# Varying an antibody Fv against an ABM domain-containing protein

The target is an ABM domain-containing protein: MQKLSIIRFKPKPECFDEFVAGITAFNGSKHRIFHLMRSGDELHAIVIRNSEILTQDAADGVNWLDGQRHLLQEFDAINRHTIALSGDLIHSTIE

The starting Fv, numbered sequentially along each chain, is: VH: QVQLVQSGAEVKKPGASVKVSCKASGYTFTDDYTNWMRQAPGQGLEWMGWIDNKYRVTTYADKFQGRVTFTLDTSISTAYMELSRLRSDDTAVYYCAREEYERENWIIDKWGQGTLVTVSS VL: DVVMTQSPLSLPVTLGQPASISCRSSQSLLNGFLLNVLHWYLQKPGQSPQLLIYLASNRAWGVPDRFSGSGSGTDFTLKISRVEAEDVGVYYCMQNVHIPATFGQGTKLEIK

All structures and binding outcomes here are computed predictions, so experiments might show something different.

## The target's helical face and neighbouring strands

Is heavy E102K predicted to improve on the starting design? Yes, by a wide margin. In the third heavy-chain loop, Glu102 holds a negative charge close to the target's Asp66. Lysine only grazes target Asp66 and Arg69, but neighbouring heavy Arg103 gains a salt bridge to Asp66. Relief of charge repulsion probably matters more than any contact lysine makes itself. This design becomes the parent sequence, on which further replacements are made.

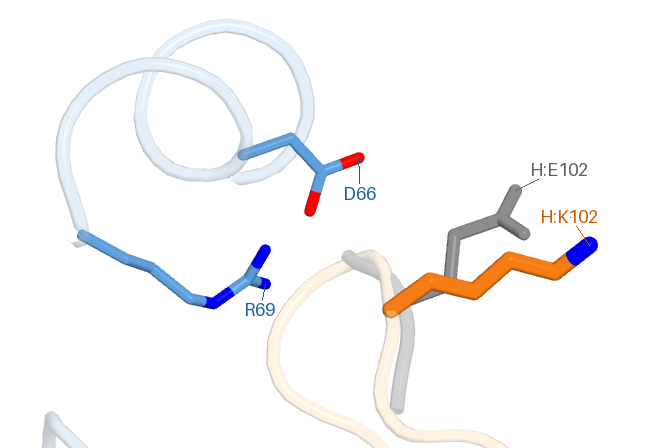
Heavy E102K beside target Asp66 and Arg69, with the old side chain gray, the new one orange and target residues blue. Here and below, any dashes link polar atoms that lie close in one sampled model; the text follows the consensus of the predictions, so the two can differ.

Is light L34N worth pursuing for binding? Not in this design, which is predicted to bind far worse. Leu34, in the first light-chain loop, rests against target Lys3, Leu54 and Ser86. With polar asparagine there, the complex cannot be modelled reliably, so lost packing in this background is only a possible explanation.

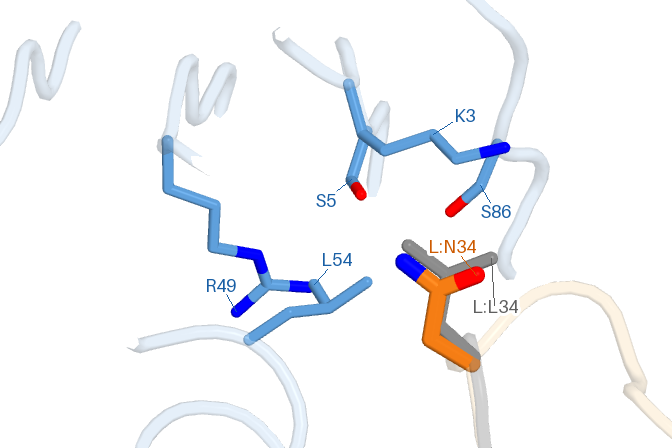
Light L34N overlaid on the parent's pose, near target Lys3, Ser5, Leu54 and Ser86.

Does heavy Y33W/Y55P with light F33V outperform the parent sequence? No, they are predicted to perform alike. Heavy Trp33 packs against target Ala77 and Ile78, which tyrosine only brushed. Heavy Pro55 gives up contact with Ala77, while heavy Arg56 reaches that residue and forms a salt bridge to target Glu74. Light Phe33 covered target Ile7, Val62, Thr82 and Ala84, of which valine keeps only Val62. Gains and losses may cancel, and the parent sequence stays.

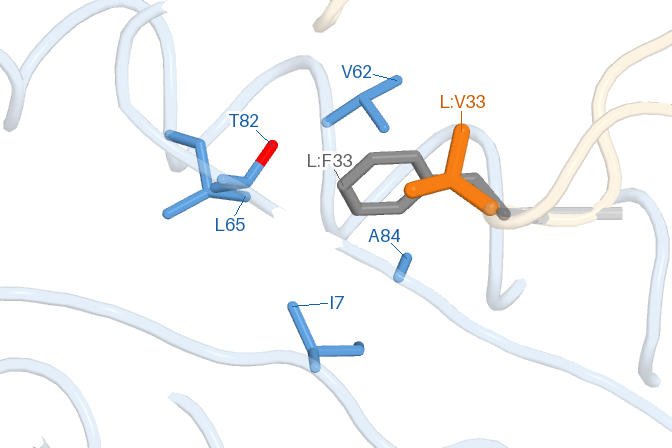
Light F33V among target Ile7, Val62, Leu65, Thr82 and Ala84.

Is the predicted effect of light V97L on affinity enhancing, neutral or detrimental? Roughly neutral. Neither valine nor leucine at this position in the third light-chain loop makes lasting contact with the target, which may be why the extra carbon matters little. The replacement is set aside.

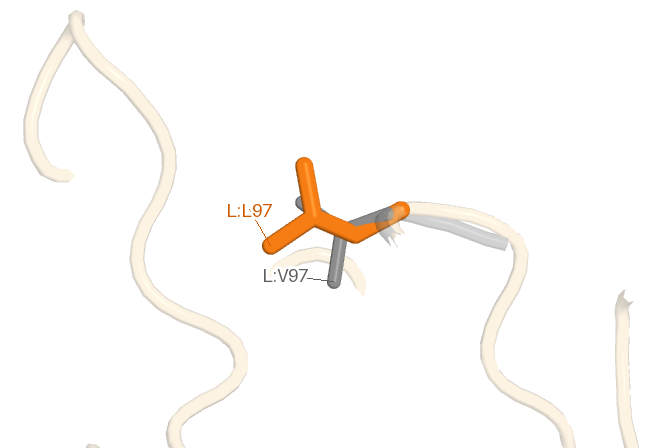
Light V97L, with no target residue near enough to draw.

Does heavy R103M disrupt association with the target? Yes, predicted binding weakens. Heavy Arg103 lies against target Val62 and Asn63, hydrogen-bonds to Asn63, and holds Asp66 through both a backbone hydrogen bond and a salt bridge. Methionine preserves the packing and the backbone bond but loses the other two interactions, suggesting that arginine's charged tip adds something a hydrophobic chain cannot.

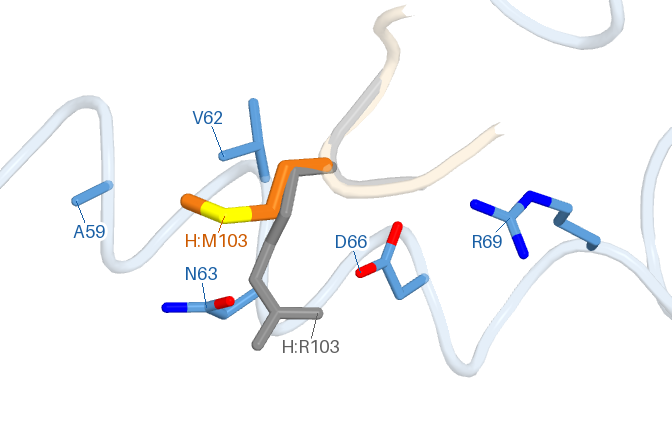
Heavy R103M beside target Val62, Asn63 and Asp66.

Would heavy R103A with light L34W be an improvement? No, it is predicted to be a large step backward. Alanine is too short for heavy Arg103's links to target Asn63 and Asp66, and tryptophan may crowd light Leu34's site by target Lys3 and Ser86. No dependable structure emerges, and neither replacement can be blamed separately.

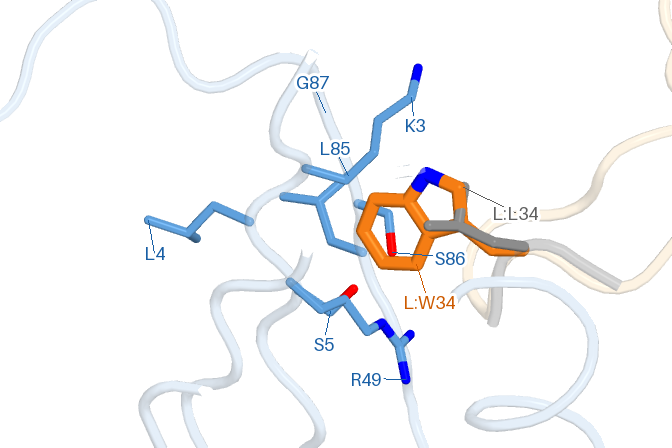
Light L34W overlaid on the parent's pose, near target Lys3, Ser5, Arg49 and Ser86.

Is heavy R103T with light L34Q worth taking further? No, it is expected to bind worse. Heavy Thr103 packs against target Val62, Leu65 and Thr82 and hydrogen-bonds to Asp66, but lacks the salt bridge and the bond to Asn63. Light Gln34 keeps target Leu54 and Ser86 while losing Lys3. Heavy Tyr101 also loses its bond to target Asn79, and heavy Glu104 its packing against Val62 and Leu65. New polar links from the second heavy-chain loop to target Glu74 and Arg80 apparently fail to compensate.

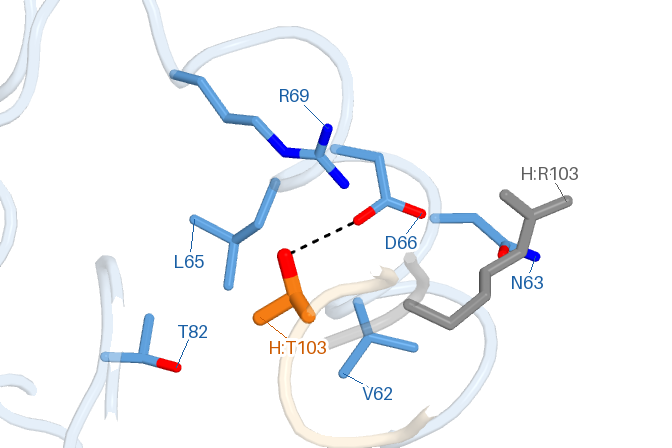
Heavy R103T among target Val62, Asn63, Leu65, Asp66 and Thr82.

## Around target Arg69, Arg80 and Ser86

Does heavy R103N/E104G/W106L outperform the parent sequence? No, it is predicted to fall far short, and its placement on the target is uncertain. In the parent, heavy Glu104 forms a salt bridge to target Arg69 and a hydrogen bond to Thr82, while heavy Trp106 lies against target Arg80 and bonds to the backbone of Ile78. Replacing both along with Arg103 plausibly strips the loop of much of its grip.

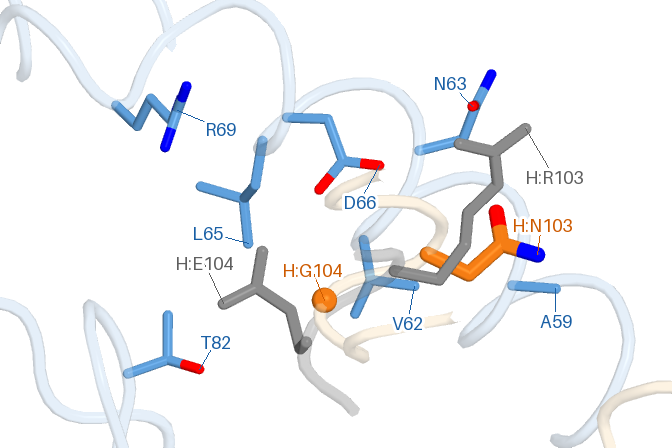
Heavy R103N/E104G near target Val62, Asn63, Asp66, Arg69 and Thr82.

How should heavy D31A with light L34A be classed: enhancing, neutral or detrimental? Strongly detrimental to predicted affinity. Heavy Asp31 only skims target Arg80, whereas light Leu34 fills space by target Leu54 and Ser86 that alanine cannot. That lost bulk is a candidate cause, but the replacements come together and yield no trustworthy complex.

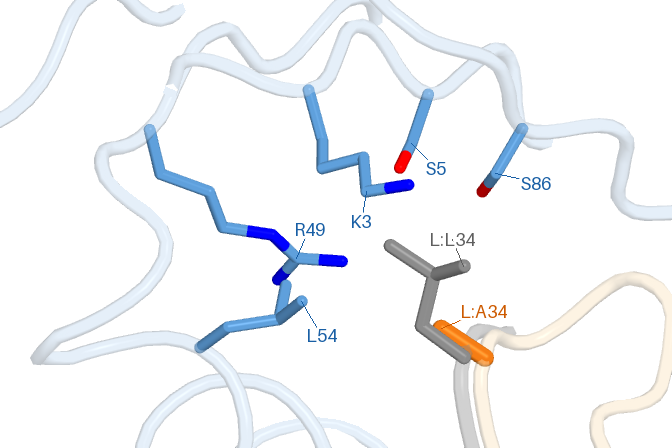
Light L34A overlaid on the parent's pose, near target Lys3, Leu54 and Ser86.

Does heavy F29D/Y101G with light L35I disrupt association? Yes, severely in the prediction, which settles on no clear binding arrangement. Glycine removes the heavy Tyr101 side chain, which lies against target Arg69 and Arg80 and bonds to the backbone of Asn79. Isoleucine reshapes light Leu35 where it meets target Ala58 and Val62. Heavy Phe29 has no stable target contact, though a charge there could disturb its own loop.

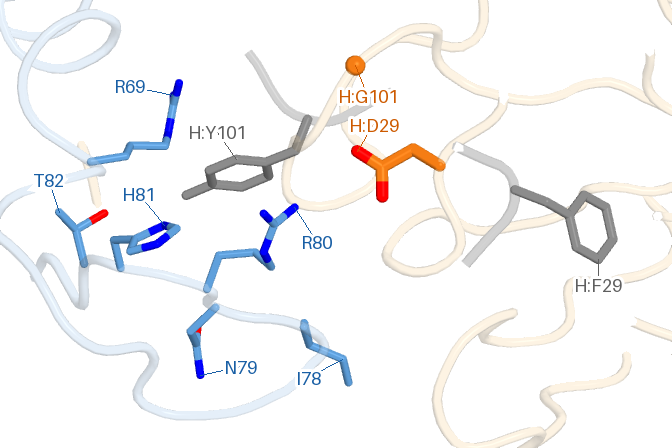
Heavy F29D/Y101G overlaid on the parent's pose, with target Arg69, Asn79 and Arg80.

Is heavy Y101N with light F33I/L34I predicted to improve on the parent sequence? No, it is a major setback. Two aromatic rings disappear, heavy Tyr101 from the target's arginines and light Phe33 from the patch around target Ile7 and Val62. Smaller side chains may cover these surfaces poorly, although there is no reliable structure to confirm it.

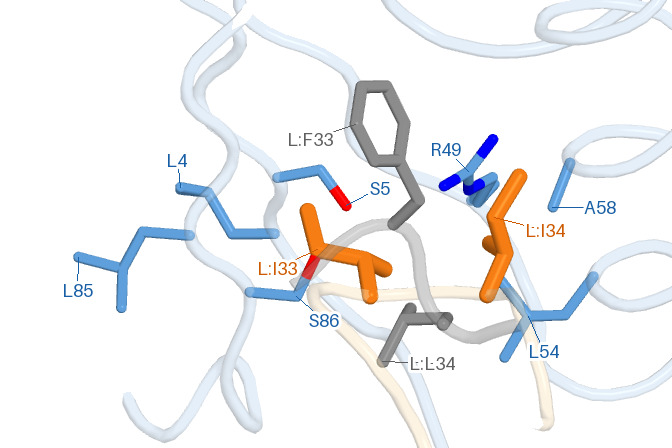
Light F33I/L34I overlaid on the parent's pose, with target Ser5, Leu54, Ala58 and Ser86.

Does heavy E104Q with light L34R merit pursuit? No, its computed binding is far worse, with no convincing fit to the target. Glutamine keeps heavy Glu104's shape but lacks the charge that pairs with target Arg69. Light Arg34 would bring a positive charge near target Lys3. Either change, or both, could be responsible.

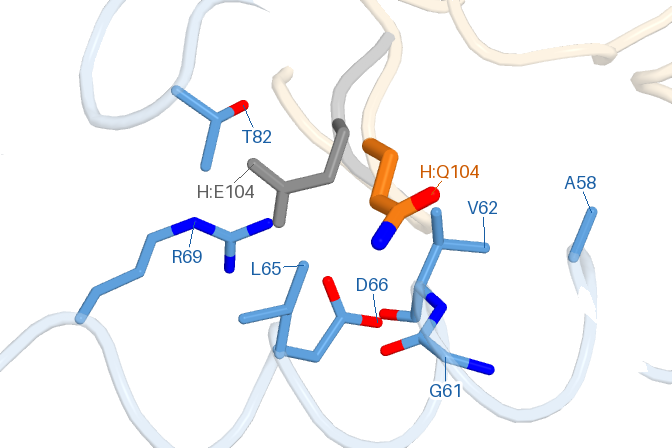
Heavy E104Q overlaid on the parent's pose, near target Val62, Asp66, Arg69 and Thr82.

## The strand serines and the loop around target Glu74

Does heavy Y33A with light L34N/V97L outperform the parent sequence? Yes, it is predicted to bind far better, and all three replacements join heavy E102K in the new parent sequence. Light Asn34 keeps contact with target Leu54 and hydrogen-bonds to Ser5 and Ser86, whose hydroxyl groups suit an amide. Heavy Ala33 and light Leu97 make no lasting target contact. Elsewhere, heavy Trp50, Asp52 and Lys54 now engage target Ile78, Ala77 and Glu74 respectively, the last through a salt bridge.

Removing the bulky tyrosine may let the second heavy-chain loop settle closer. Light L34N alone fares far worse and light V97L alone is neutral, so context evidently matters. Heavy Y33A is not tested alone, and the credit belongs to the combination.

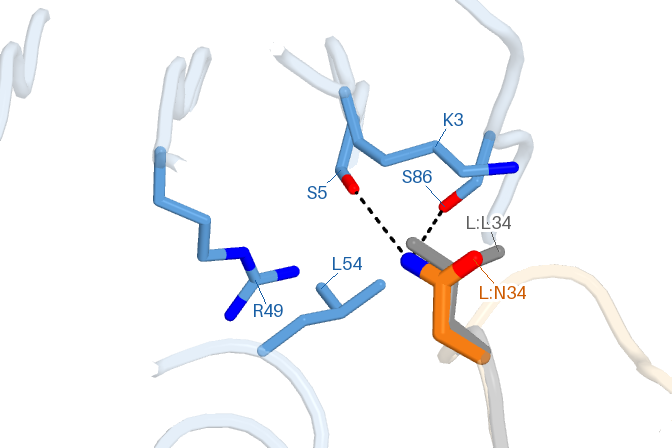
Light L34N beside target Lys3, Ser5, Leu54 and Ser86.

Is heavy E104D enhancing, neutral or detrimental? Detrimental to modelled affinity. Aspartate still packs against target Val62 and Leu65 and bonds to Thr82, but the salt bridge to Arg69 is gone, probably because the side chain is one carbon shorter. Light Asn34 also loses its bonds to the target's serines, although light Gly32 gains a backbone bond to target Ser86 and light Leu35 reaches target Ala59. Keeping the charge seems insufficient without the reach.

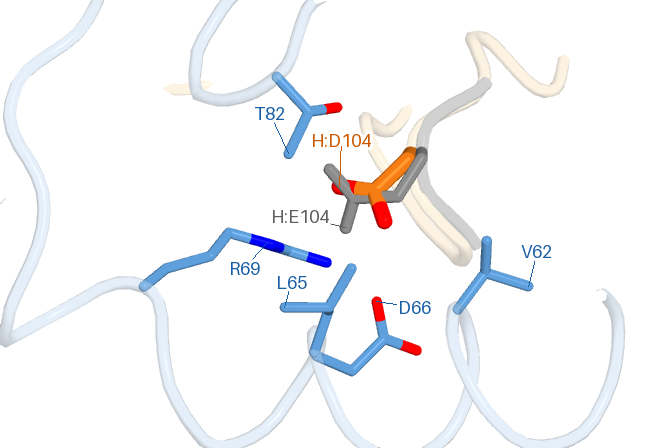
Heavy E104D among target Val62, Leu65, Asp66, Arg69 and Thr82.

Does heavy Y55N/Y101T with light N34F disrupt association? Yes, predicted binding drops sharply, leaving the complex poorly defined. In the parent, heavy Tyr55 bonds to target Glu74 and rests against Glu74 and Ala77. This design removes that ring and heavy Tyr101's, while phenylalanine cannot make light Asn34's side-chain hydrogen bonds. The individual costs cannot be separated.

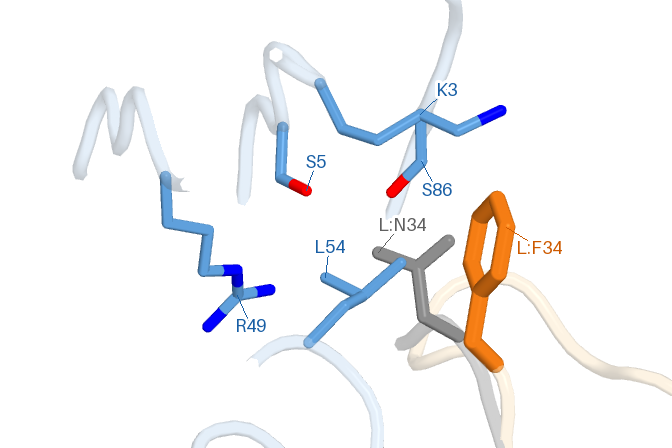
Light N34F near target Ser5, Arg49, Leu54 and Ser86.

Is heavy N53A/Y55R an improvement on the parent sequence? Yes, it is predicted to bind better, and both replacements are carried forward. Heavy Arg55 turns the hydrogen bond with target Glu74 into a salt bridge and packs against Ala77 and Arg80, despite Arg80's like charge. Light Gly32 adds a backbone bond to target Ser86 and light Leu35 reaches target Ala59, while heavy Asp31, Trp50 and Asp52 lose contacts with the target's loop. Heavy position 53 has no persistent target contact either way, so the charge pair is an appealing explanation, though no design isolates it.

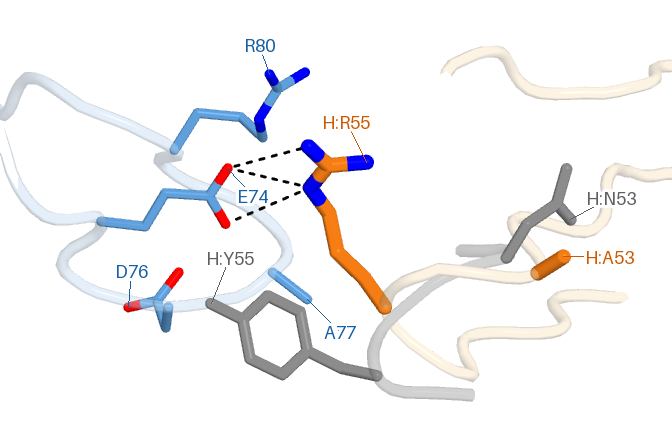
Heavy N53A/Y55R with target Glu74, Asp76, Ala77 and Arg80.

Is heavy R103G/W106V worth pursuing? No, it is expected to bind far worse. Glycine abandons heavy Arg103's side-chain links to target Asn63 and Asp66 and may loosen the loop, while valine offers target Arg80 much less surface than tryptophan does. These are inferences from the parent, since this design cannot be placed with confidence.

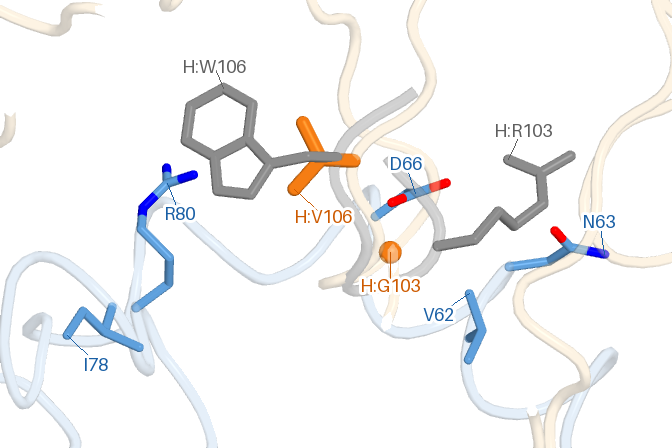
Heavy R103G/W106V with target Val62, Asn63, Asp66, Ile78 and Arg80.

Does heavy R55E/Y101Q with light N34L outperform the parent sequence? No, its predicted binding is much poorer, and no reliable arrangement is found. Heavy Glu55 would face target Glu74 with a like charge, and glutamine lacks heavy Tyr101's ring for packing against target Arg69 and Arg80. Light position 34 regains its starting leucine, whose own effect is hidden among the other changes.

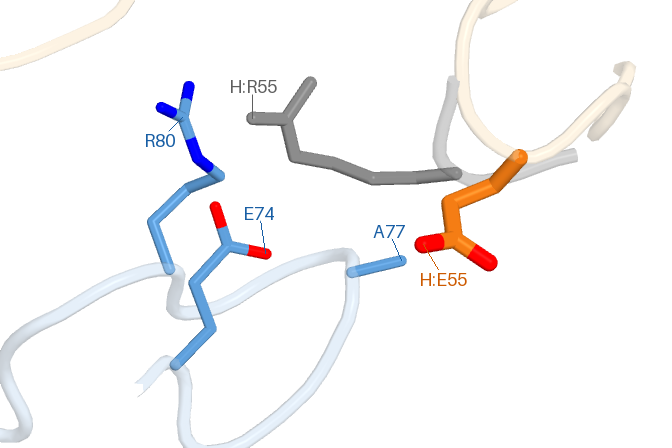
Heavy R55E overlaid on the parent's pose, near target Glu74, Ala77 and Arg80.

## The whole interface

The best design carries heavy Y33A/N53A/Y55R/E102K and light L34N/V97L. It is predicted to bind far better than the start, with a confidently modelled interface.

Its sequence is: VH: QVQLVQSGAEVKKPGASVKVSCKASGYTFTDDATNWMRQAPGQGLEWMGWIDAKRRVTTYADKFQGRVTFTLDTSISTAYMELSRLRSDDTAVYYCAREEYKRENWIIDKWGQGTLVTVSS VL: DVVMTQSPLSLPVTLGQPASISCRSSQSLLNGFNLNVLHWYLQKPGQSPQLLIYLASNRAWGVPDRFSGSGSGTDFTLKISRVEAEDVGVYYCMQNLHIPATFGQGTKLEIK

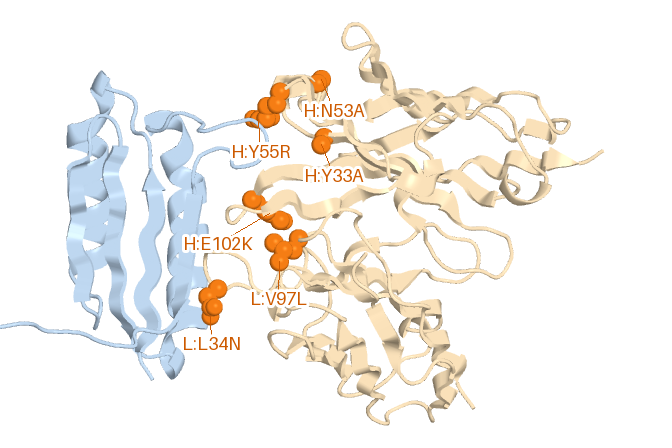
The final complex, with the target pale blue, the binder pale orange and side chains that differ from the start as orange spheres.

What does this target want from a binder? Along its helical face, the predictions favor matched charges: arginine at heavy 103 for target Asp66 and Asn63, glutamate at heavy 104 with the length to reach target Arg69, and lysine over glutamate at heavy 102. Single replacements support each of these preferences.

At the target's loop, they favor aromatic side chains at heavy 101 and 106 against Arg80, and arginine at heavy 55 facing Glu74, with alanine at heavy 33 and 53. Light Phe33 and Leu35 supply hydrophobic cover around target Val62, while the backbone of light Gly32 bonds to target Ser86. This guidance rests on contacts and combined replacements, so it is less certain, and valine at light 33 is tolerated in one combination. Light 34 depends on its company: asparagine sits against target Leu54 in the best design, but succeeds only alongside heavy Y33A and light V97L.

The predictions argue against an acid at heavy 102, losing the charge of heavy Arg103, shortening heavy Glu104, and combinations that strip aromatic rings from the third heavy-chain loop.